The target is a MarR family transcriptional regulator from Prosthecochloris, or possibly one domain of it. The site spans several strands and neighboring helices, and the binder is an antibody Fv. Every structure and outcome here comes from computation, not experiment.

Target sequence: MTRYTIEKHVIYRFEEALDTGVVFHAHRKKAMMISVFTCMVLSLLDDTPLSPGEISYRTGIESSEVENIIEILVREHYVQACCRSDNHEN

Starting design: VH: QVQLVQSGAEVRKPGASVTVSCKTSGYTFTDSIAVWVRQAPGQGLEWMGVINPYSGKTYFAQKFKGRVTLTRDTSTSTVFMELSSLRSDDTAIYYCARMNDGIESVVVPEYKVFWGQGTLVTVSS VL: DIVMTQSPLSLPVTPGEAASISCRSSQSLDKSDGFAFLDWYLQKPGQSPQLLIYLIFFRHTGVPHRFSGSGSGTEFTLKISRVEAEDVGVYYCMQRDGTLTFGQGTKVEIK

Backbone model:
Amino acid sequence: MTRYTIEKHVIYRFEEALDTGVVFHAHRKKAMMISVFTCMVLSLLDDTPLSPGEISYRTGIESSEVENIIEILVREHYVQACCRSDNHEN
Amino acid sequence: QVQLVQSGAEVRKPGASVTVSCKTSGYTFTDSIAVWVRQAPGQGLEWMGVINPYSGKTYFAQKFKGRVTLTRDTSTSTVFMELSSLRSDDTAIYYCARMNDGIESVVVPEYKVFWGQGTLVTVSS
Amino acid sequence: DIVMTQSPLSLPVTPGEAASISCRSSQSLDKSDGFAFLDWYLQKPGQSPQLLIYLIFFRHTGVPHRFSGSGSGTEFTLKISRVEAEDVGVYYCMQRDGTLTFGQGTKVEIK
Repeated sequence: MTRYTIEKHVIYRFEEALDTGVVFHAHRKKAMMISVFTCMVLSLLDDTPLSPGEISYRTGIESSEVENIIEILVREHYVQACCRSDNHEN
Repeated sequence: QVQLVQSGAEVRKPGASVTVSCKTSGYTFTDSIAVWVRQAPGQGLEWMGVINPYSGKTYFAQKFKGRVTLTRDTSTSTVFMELSSLRSDDTAIYYCARMNDGIESVVVPEYKVFWGQGTLVTVSS
Repeated sequence: DIVMTQSPLSLPVTPGEAASISCRSSQSLDKSDGFAFLDWYLQKPGQSPQLLIYLIFFRHTGVPHRFSGSGSGTEFTLKISRVEAEDVGVYYCMQRDGTLTFGQGTKVEIK
């Protein structure tokens, strides 16, 4: 299983008044509004590299939805693949 | 085409209440936060509160806590703002706006804001 | 609560001139990372407000490139490189970090 991590110079925040989040790449000067589910995913990846399956298990978010979130975040340069997990953390 | 269509102008006496409706179309109702803003004659814009139509969760500007109630009806894709204990300085145009996209969606690559046409509420004795 | 202070409050311009509008917040809107929930709106006469710039820098879809935003900390600026007749109206900055507050507005008009 591939594990993922947040790219350097990426910031995310939760916006209480609008009940949503944003992710911002300081060097690319790009931002994207994100759902609460995506905020949960980013908060876990901020703590440690995780695979989509590990994120799904911890959050209860359906595995296919977590995979879609990660795919978009990688495509938009907020998250990157870092290592594989066979049965133990690197 | 995203549309927010507000109910018509209202006249009230001080002490009464008023409800303004905002019927939405052209997007998934529960995917965007609804925000209420007013503008007194010749004055600037003033935020009143916000409702998440998915959860029903609300936040209010401190000035309006206790007087503003925000509700929604998912079957008609409509949000409602009720302002109670009206005073003459509540005379204003009241706007609803759709601010976020994708409360339940994975990612919203562009921030989009759409406004209703405004509803004049006149409070006079 | 966060107070947003705009200057000038009135800005008469000649068509083709540059215009600059300042917005100051009563406390820092970024965490020293250059990012803030700070937007700019234009309200044309008789119309609802329309989004111009979000998150300090980003033009809303369809907004001409003559509009640009900048700033950090407590100070933010909207620039119009060459004012056109359709740019008249009242410009508001707005912060949306926890609460929402608007500046007082800057009325831009052709002189």

Numbering runs sequentially along each chain. Binder residues are marked VH or VL, and unmarked residues belong to the target. Each round edits the incumbent, the best design so far.

Round 1. Does VH Tyr59Ala/Gly102Ser raise, lower or preserve predicted binding?

Result: It preserves it, and the incumbent stays. VH Tyr59 in CDR-H2 only grazes Glu16 and Ala17, so alanine gives up little. In CDR-H3, VH Ser102 brushes Asp19, Ile34, Ser35 and Val36 where glycine brushes Ser35, but it gains no firm hold.

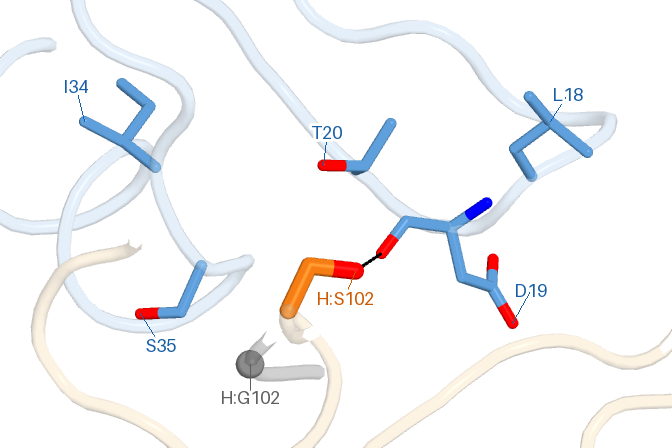
VH Gly102Ser near Asp19, Ile34 and Ser35, with the old side chain in gray, the new in orange and target residues in blue. These views use one predicted model apiece and draw its polar contacts as dashes; the text goes by what most predictions agree on, which may be fewer bonds.

Round 2. Would swapping the incumbent for VH Ile33Tyr with VL Phe37Val improve our hit?

Result: No, a large predicted setback. VH Ile33 in CDR-H1 rests on Leu18, and VL Phe37 in CDR-L1 covers Arg13, Glu15 and Val22. The variant cannot be placed reliably on the target. Tyrosine may crowd one patch, or valine underfill the other.

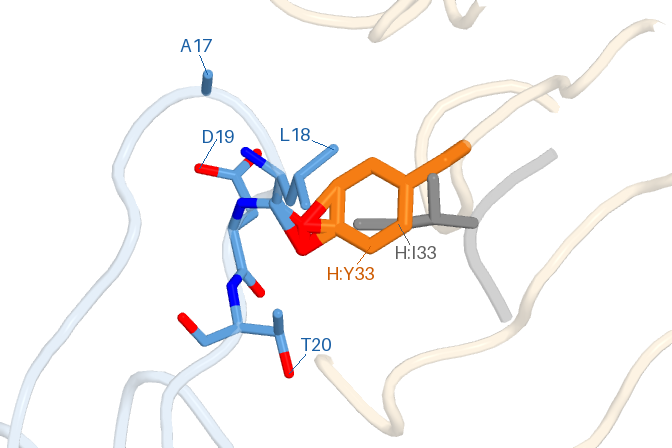
VH Ile33Tyr beside Ala17, Leu18 and Asp19.

Round 3. Is binding enhanced by VH Tyr59Trp with VL Phe35Trp?

Result: No, it is predicted to be greatly diminished, with no trustworthy pose. In the incumbent, VL Phe35 in CDR-L1 lies against Arg13, Val22 and Phe24, and its backbone hydrogen-bonds to Arg13. Tryptophan may be too bulky there, although it could also turn the light touch at VH 59 into a clash.

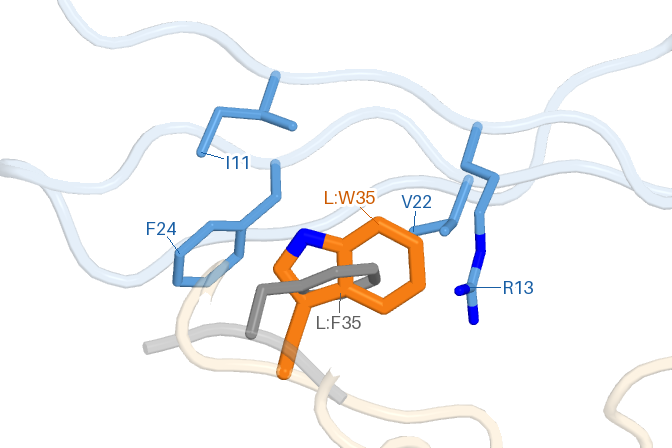
VL Phe35Trp with Ile11, Arg13, Val22 and Phe24.

Round 4. If we make VH Glu104Phe/Ser105Tyr, do we lose affinity?

Result: No, predicted affinity is kept, and so is the incumbent. VH Phe104 packs against target Phe37, which glutamate hardly reaches. However, VH Tyr105 only skims Ser35 and Glu65, losing serine's backbone hydrogen bond to Ser35, and VH Val108 stops packing on Met33. Gains and losses appear to cancel.

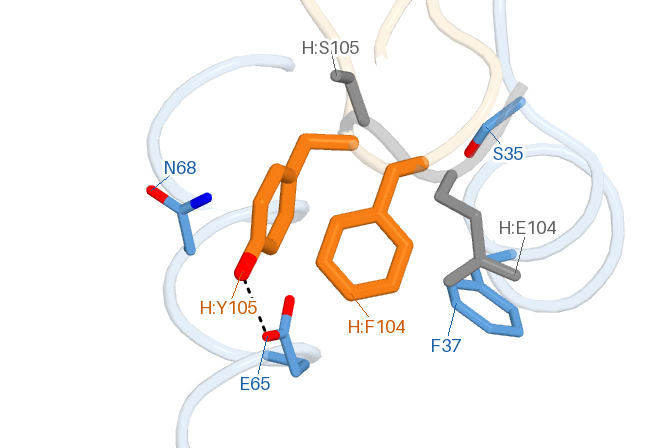
VH Glu104Phe/Ser105Tyr near Ser35, Phe37 and Glu65.

Round 5. Does VL Phe35Lys/Phe58Glu raise, lower or preserve predicted binding?

Result: It lowers it sharply, leaving no dependable pose. VL Phe58 in CDR-L2 normally lies along Lys29, Lys30 and Ala31. Glutamate might seem to suit those lysines, but both edits replace nonpolar packing with charge. VL Lys35 would also face the like-charged Arg13, a plausible source of trouble.

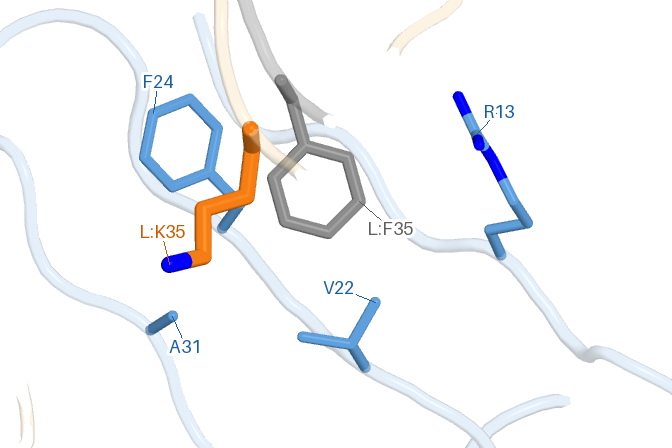
VL Phe35Lys with Arg13, Val22 and Phe24.

Round 6. Would trading the incumbent for VH Val108Ala with VL Phe35Asn improve our hit?

Result: No, a predicted setback, and the pose is uncertain. VH Val108 pairs backbone to backbone with Met33 and packs against it. Alanine could keep that bond but offers less surface, while polar asparagine seems a poor match for Val22 and Phe24. Either edit could be responsible.

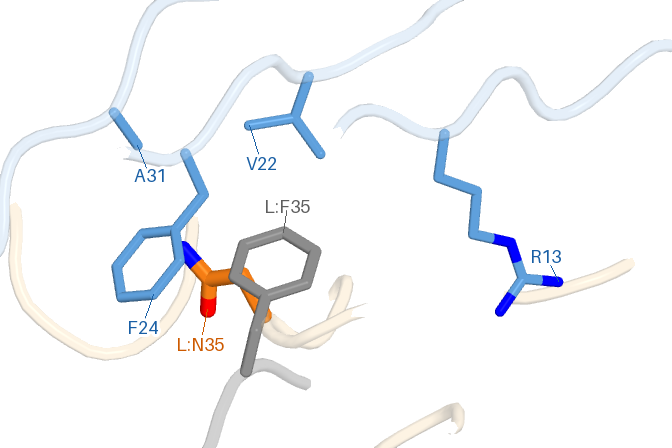
VL Phe35Asn with Arg13, Val22 and Phe24.

Round 7. Is binding enhanced by VH Lys57Arg with VL Phe58Leu?

Result: Yes, predicted binding is enhanced, and this becomes the incumbent. VH Lys57 in CDR-H2 has no stable contact, whereas arginine just reaches the acidic Glu16 and Asp19. VL Leu58 keeps only the packing on Ala31, but neighboring VL Phe57 takes up Lys29, and VH Val107 gains Ile69. The smaller nonpolar side chain may let the loops settle, though neither edit is tested alone.

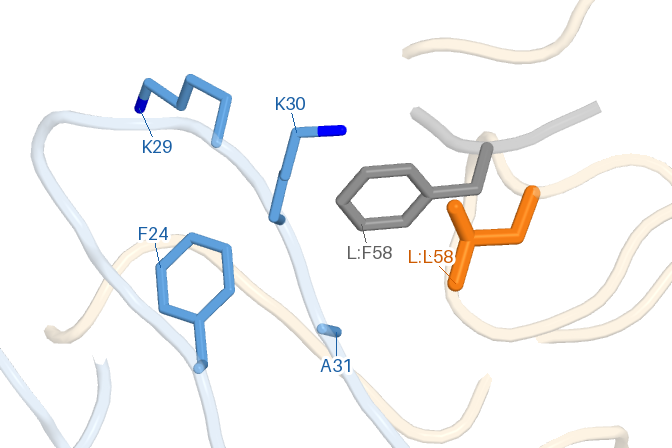
VL Phe58Leu beside Lys29, Lys30 and Ala31.

Round 8. If we make VH Val50Tyr/Tyr111Val, do we lose affinity?

Result: Yes, predicted affinity falls steeply, and no convincing pose emerges. VH Val50 in CDR-H2 sits against Leu18, where a tyrosine ring may not fit. VH Tyr111 in CDR-H3 rests on Met33, which valine may be too short to cover.

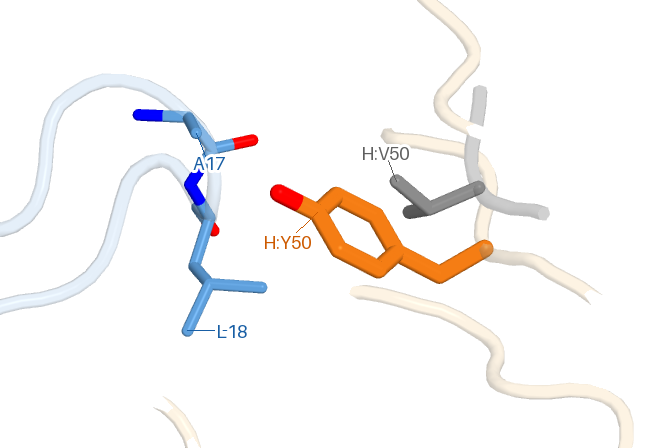
VH Val50Tyr beside Ala17 and Leu18.

Round 9. Does VL Phe57Ser/Gly98Glu raise, lower or preserve predicted binding?

Result: It lowers it. Serine abandons the packing of VL Phe57 on Phe24 and Lys29. In CDR-L3, VL Glu98 loses glycine's backbone hydrogen bond to Glu15, perhaps because the acids repel. VH Ile33 also comes away from Leu18, and VH Val106 from Ser35 and Phe37.

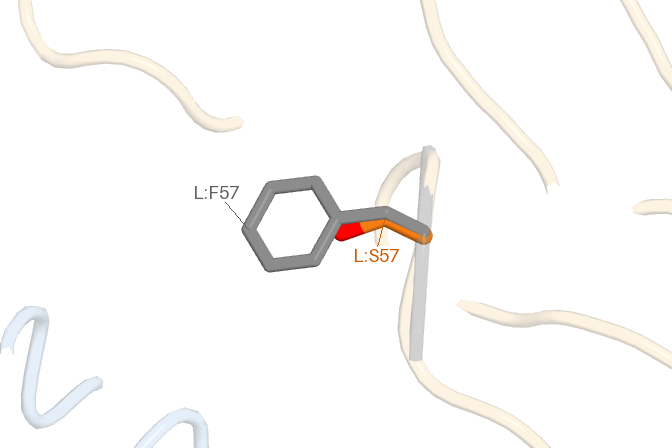
VL Phe57Ser, with the old binder laid onto the new pose and no target residue near enough to draw.

Round 10. Would replacing the incumbent with VH Glu104Asp/Tyr111Thr improve our hit?

Result: No, a predicted setback. The shorter VH Asp104 loses a faint contact with Phe37, and VH Thr111 scarcely reaches Met33. VH Val106 lets go of Ser35, Phe37 and Glu65. A new salt bridge from VL Arg96 to Glu15 does not make up the difference. Both poorly faring variants at VH 111 lack a ring, suggesting that Met33 favors broad cover.

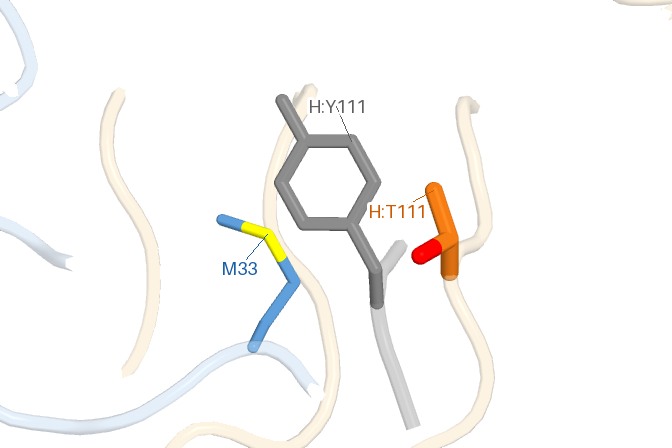
VH Tyr111Thr beside Met33.

Round 11. Is binding enhanced by VH Ile33Leu/Ile103Leu?

Result: No, the prediction is essentially unaltered, so the incumbent stays. VH Leu33 packs on Leu18 as isoleucine does. VH Leu103 firms up a light contact with Asp19, while VH Val106 loses Phe37. Both swaps conserve size and nonpolar character, which probably explains the tolerance.

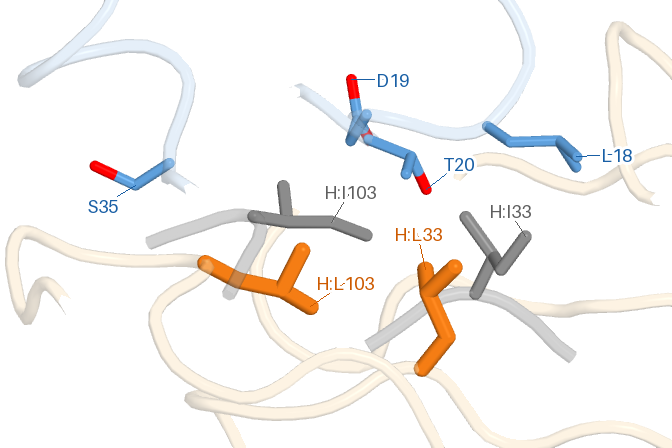
VH Ile33Leu/Ile103Leu near Leu18, Asp19 and Thr20.

Round 12. If we make VH Val106Ala with VL Arg96Ser, do we lose affinity?

Result: Yes, predicted affinity falls. VH Ala106 keeps valine's backbone hydrogen bond to Thr38 and its packing on Ile69, but loses Ser35, Phe37 and Glu65. In CDR-L3, VL Ser96 only brushes Glu15 and Leu18, whereas the long arginine packs against Leu18. Both side chains seem too short.

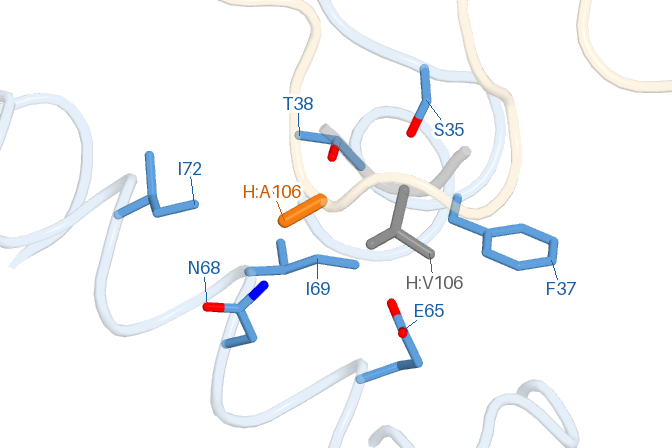
VH Val106Ala among Ser35, Phe37, Thr38, Glu65 and Ile69.

Round 13. Does VH Val107Pro/Tyr111Phe raise, lower or preserve predicted binding?

Result: It raises it greatly, giving a new incumbent. VH Val107 touches Ile69 and Ile72, while proline also nestles against Met32, Ile34, Thr38 and Leu73. VH Phe111 keeps a ring on Met33, so the hydroxyl looks dispensable. VH Val108 regains its backbone pairing with Met33, and VH Arg57 bonds to the Ala17 backbone. VH Val106 trades Ser35, Phe37 and Thr38 for Ile72. Proline may both fill this largely nonpolar pocket and stiffen CDR-H3, but the gain belongs to the pair.

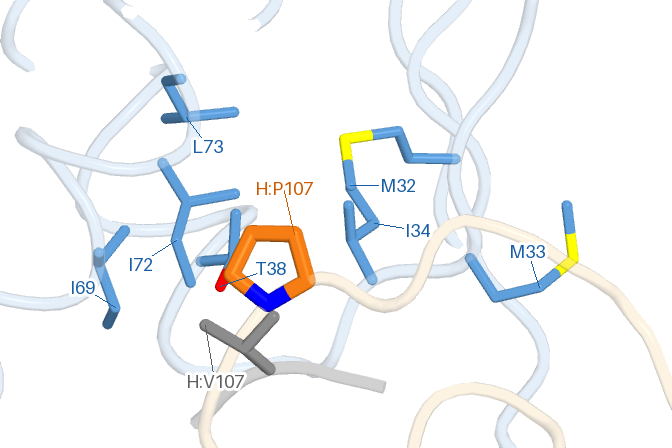
VH Val107Pro among Met32, Ile34, Thr38, Ile69, Ile72 and Leu73.

Round 14. Would swapping the incumbent for VH Gly102Pro with VL Phe35Leu improve our hit?

Result: Yes, a predicted improvement, and both edits carry forward. VH Pro102 exchanges glycine's backbone hydrogen bond with Asp19 for packing on Met33, Ile34 and Ser35. VL Leu35 stops packing on Arg13 but retains Ile11, Val22, Phe24 and the backbone bond to Arg13. Unlike tryptophan, lysine or asparagine, leucine is both nonpolar and moderate in size, which may be what this patch needs.

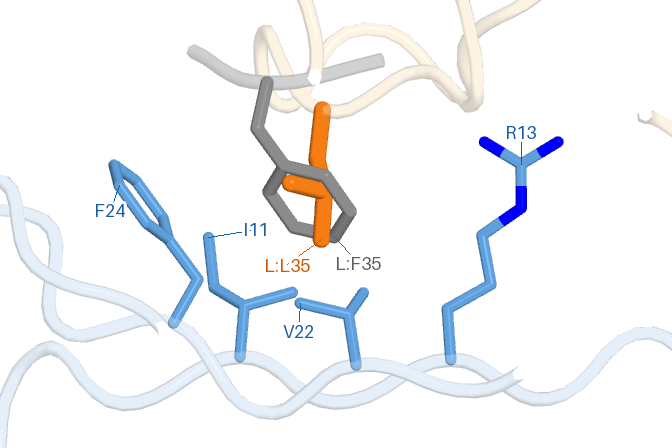
VL Phe35Leu with Ile11, Arg13, Val22 and Phe24.

Round 15. Is binding enhanced by VL Asp97Leu/Leu100Trp?

Result: No, it is predicted to be greatly diminished. VL Leu97 removes a like-charge pairing with Glu15 but hardly touches that residue, and VL Trp100 skims Leu18 just as leucine does. Elsewhere, VH Arg57 loses its bond to Ala17, and VL Phe37 loses Arg13 and Thr20. The edited residues' own contacts do not explain the drop, though added bulk may distort CDR-L3.

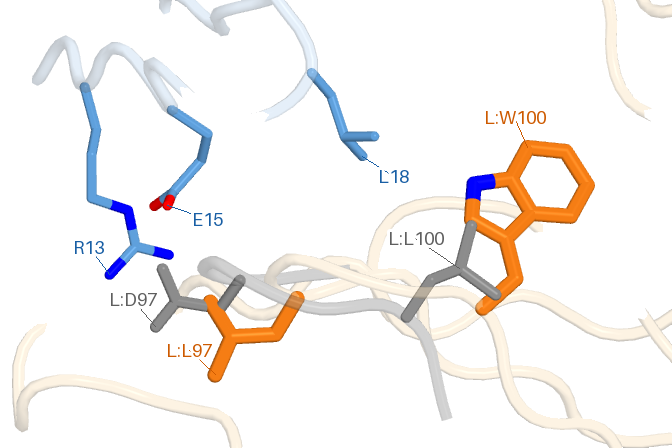
VL Asp97Leu/Leu100Trp near Arg13, Glu15 and Leu18.

The best design comes from round 14 and carries VH Lys57Arg/Gly102Pro/Val107Pro/Tyr111Phe and VL Phe35Leu/Phe58Leu. It is predicted to bind far better than the start, with a confidently modelled interface.

Final design: VH: QVQLVQSGAEVRKPGASVTVSCKTSGYTFTDSIAVWVRQAPGQGLEWMGVINPYSGRTYFAQKFKGRVTLTRDTSTSTVFMELSSLRSDDTAIYYCARMNDPIESVPVPEFKVFWGQGTLVTVSS VL: DIVMTQSPLSLPVTPGEAASISCRSSQSLDKSDGLAFLDWYLQKPGQSPQLLIYLIFLRHTGVPHRFSGSGSGTEFTLKISRVEAEDVGVYYCMQRDGTLTFGQGTKVEIK

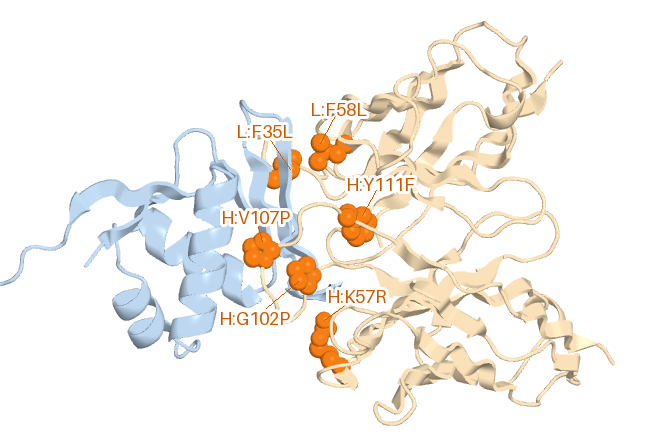
The final complex, with the target in pale blue, the binder in pale orange and side chains that differ from the start as orange spheres.

What does this target want? The predictions favor a compact, largely nonpolar CDR-H3. Proline at VH 107 fits among Met32, Ile34, Ile69 and Ile72, and proline at VH 102 lies along Met33 to Ser35. VH Val106 meets Asn68 and Ile72, while Met33 takes backbone pairing from VH Val108 and an aromatic ring at VH 111.

On the light chain, they favor leucine at VL 35 against Ile11, Val22 and Phe24, with rings at VL 37 over Arg13 and Val22 and at VL 57 over Phe24 and Lys29. Around Leu18, they favor modest aliphatic side chains at VH 33 and VH 50. Nearby, VH Arg57 ends up salt-bridged to Asp19 and bonded to the Glu16 and Ala17 backbone.

The predictions disfavor larger rings beside Leu18 or at VL 35, charged or polar replacements on nonpolar patches, and shortening side chains that already pack well. Because every edit comes paired, each of these preferences remains an inference.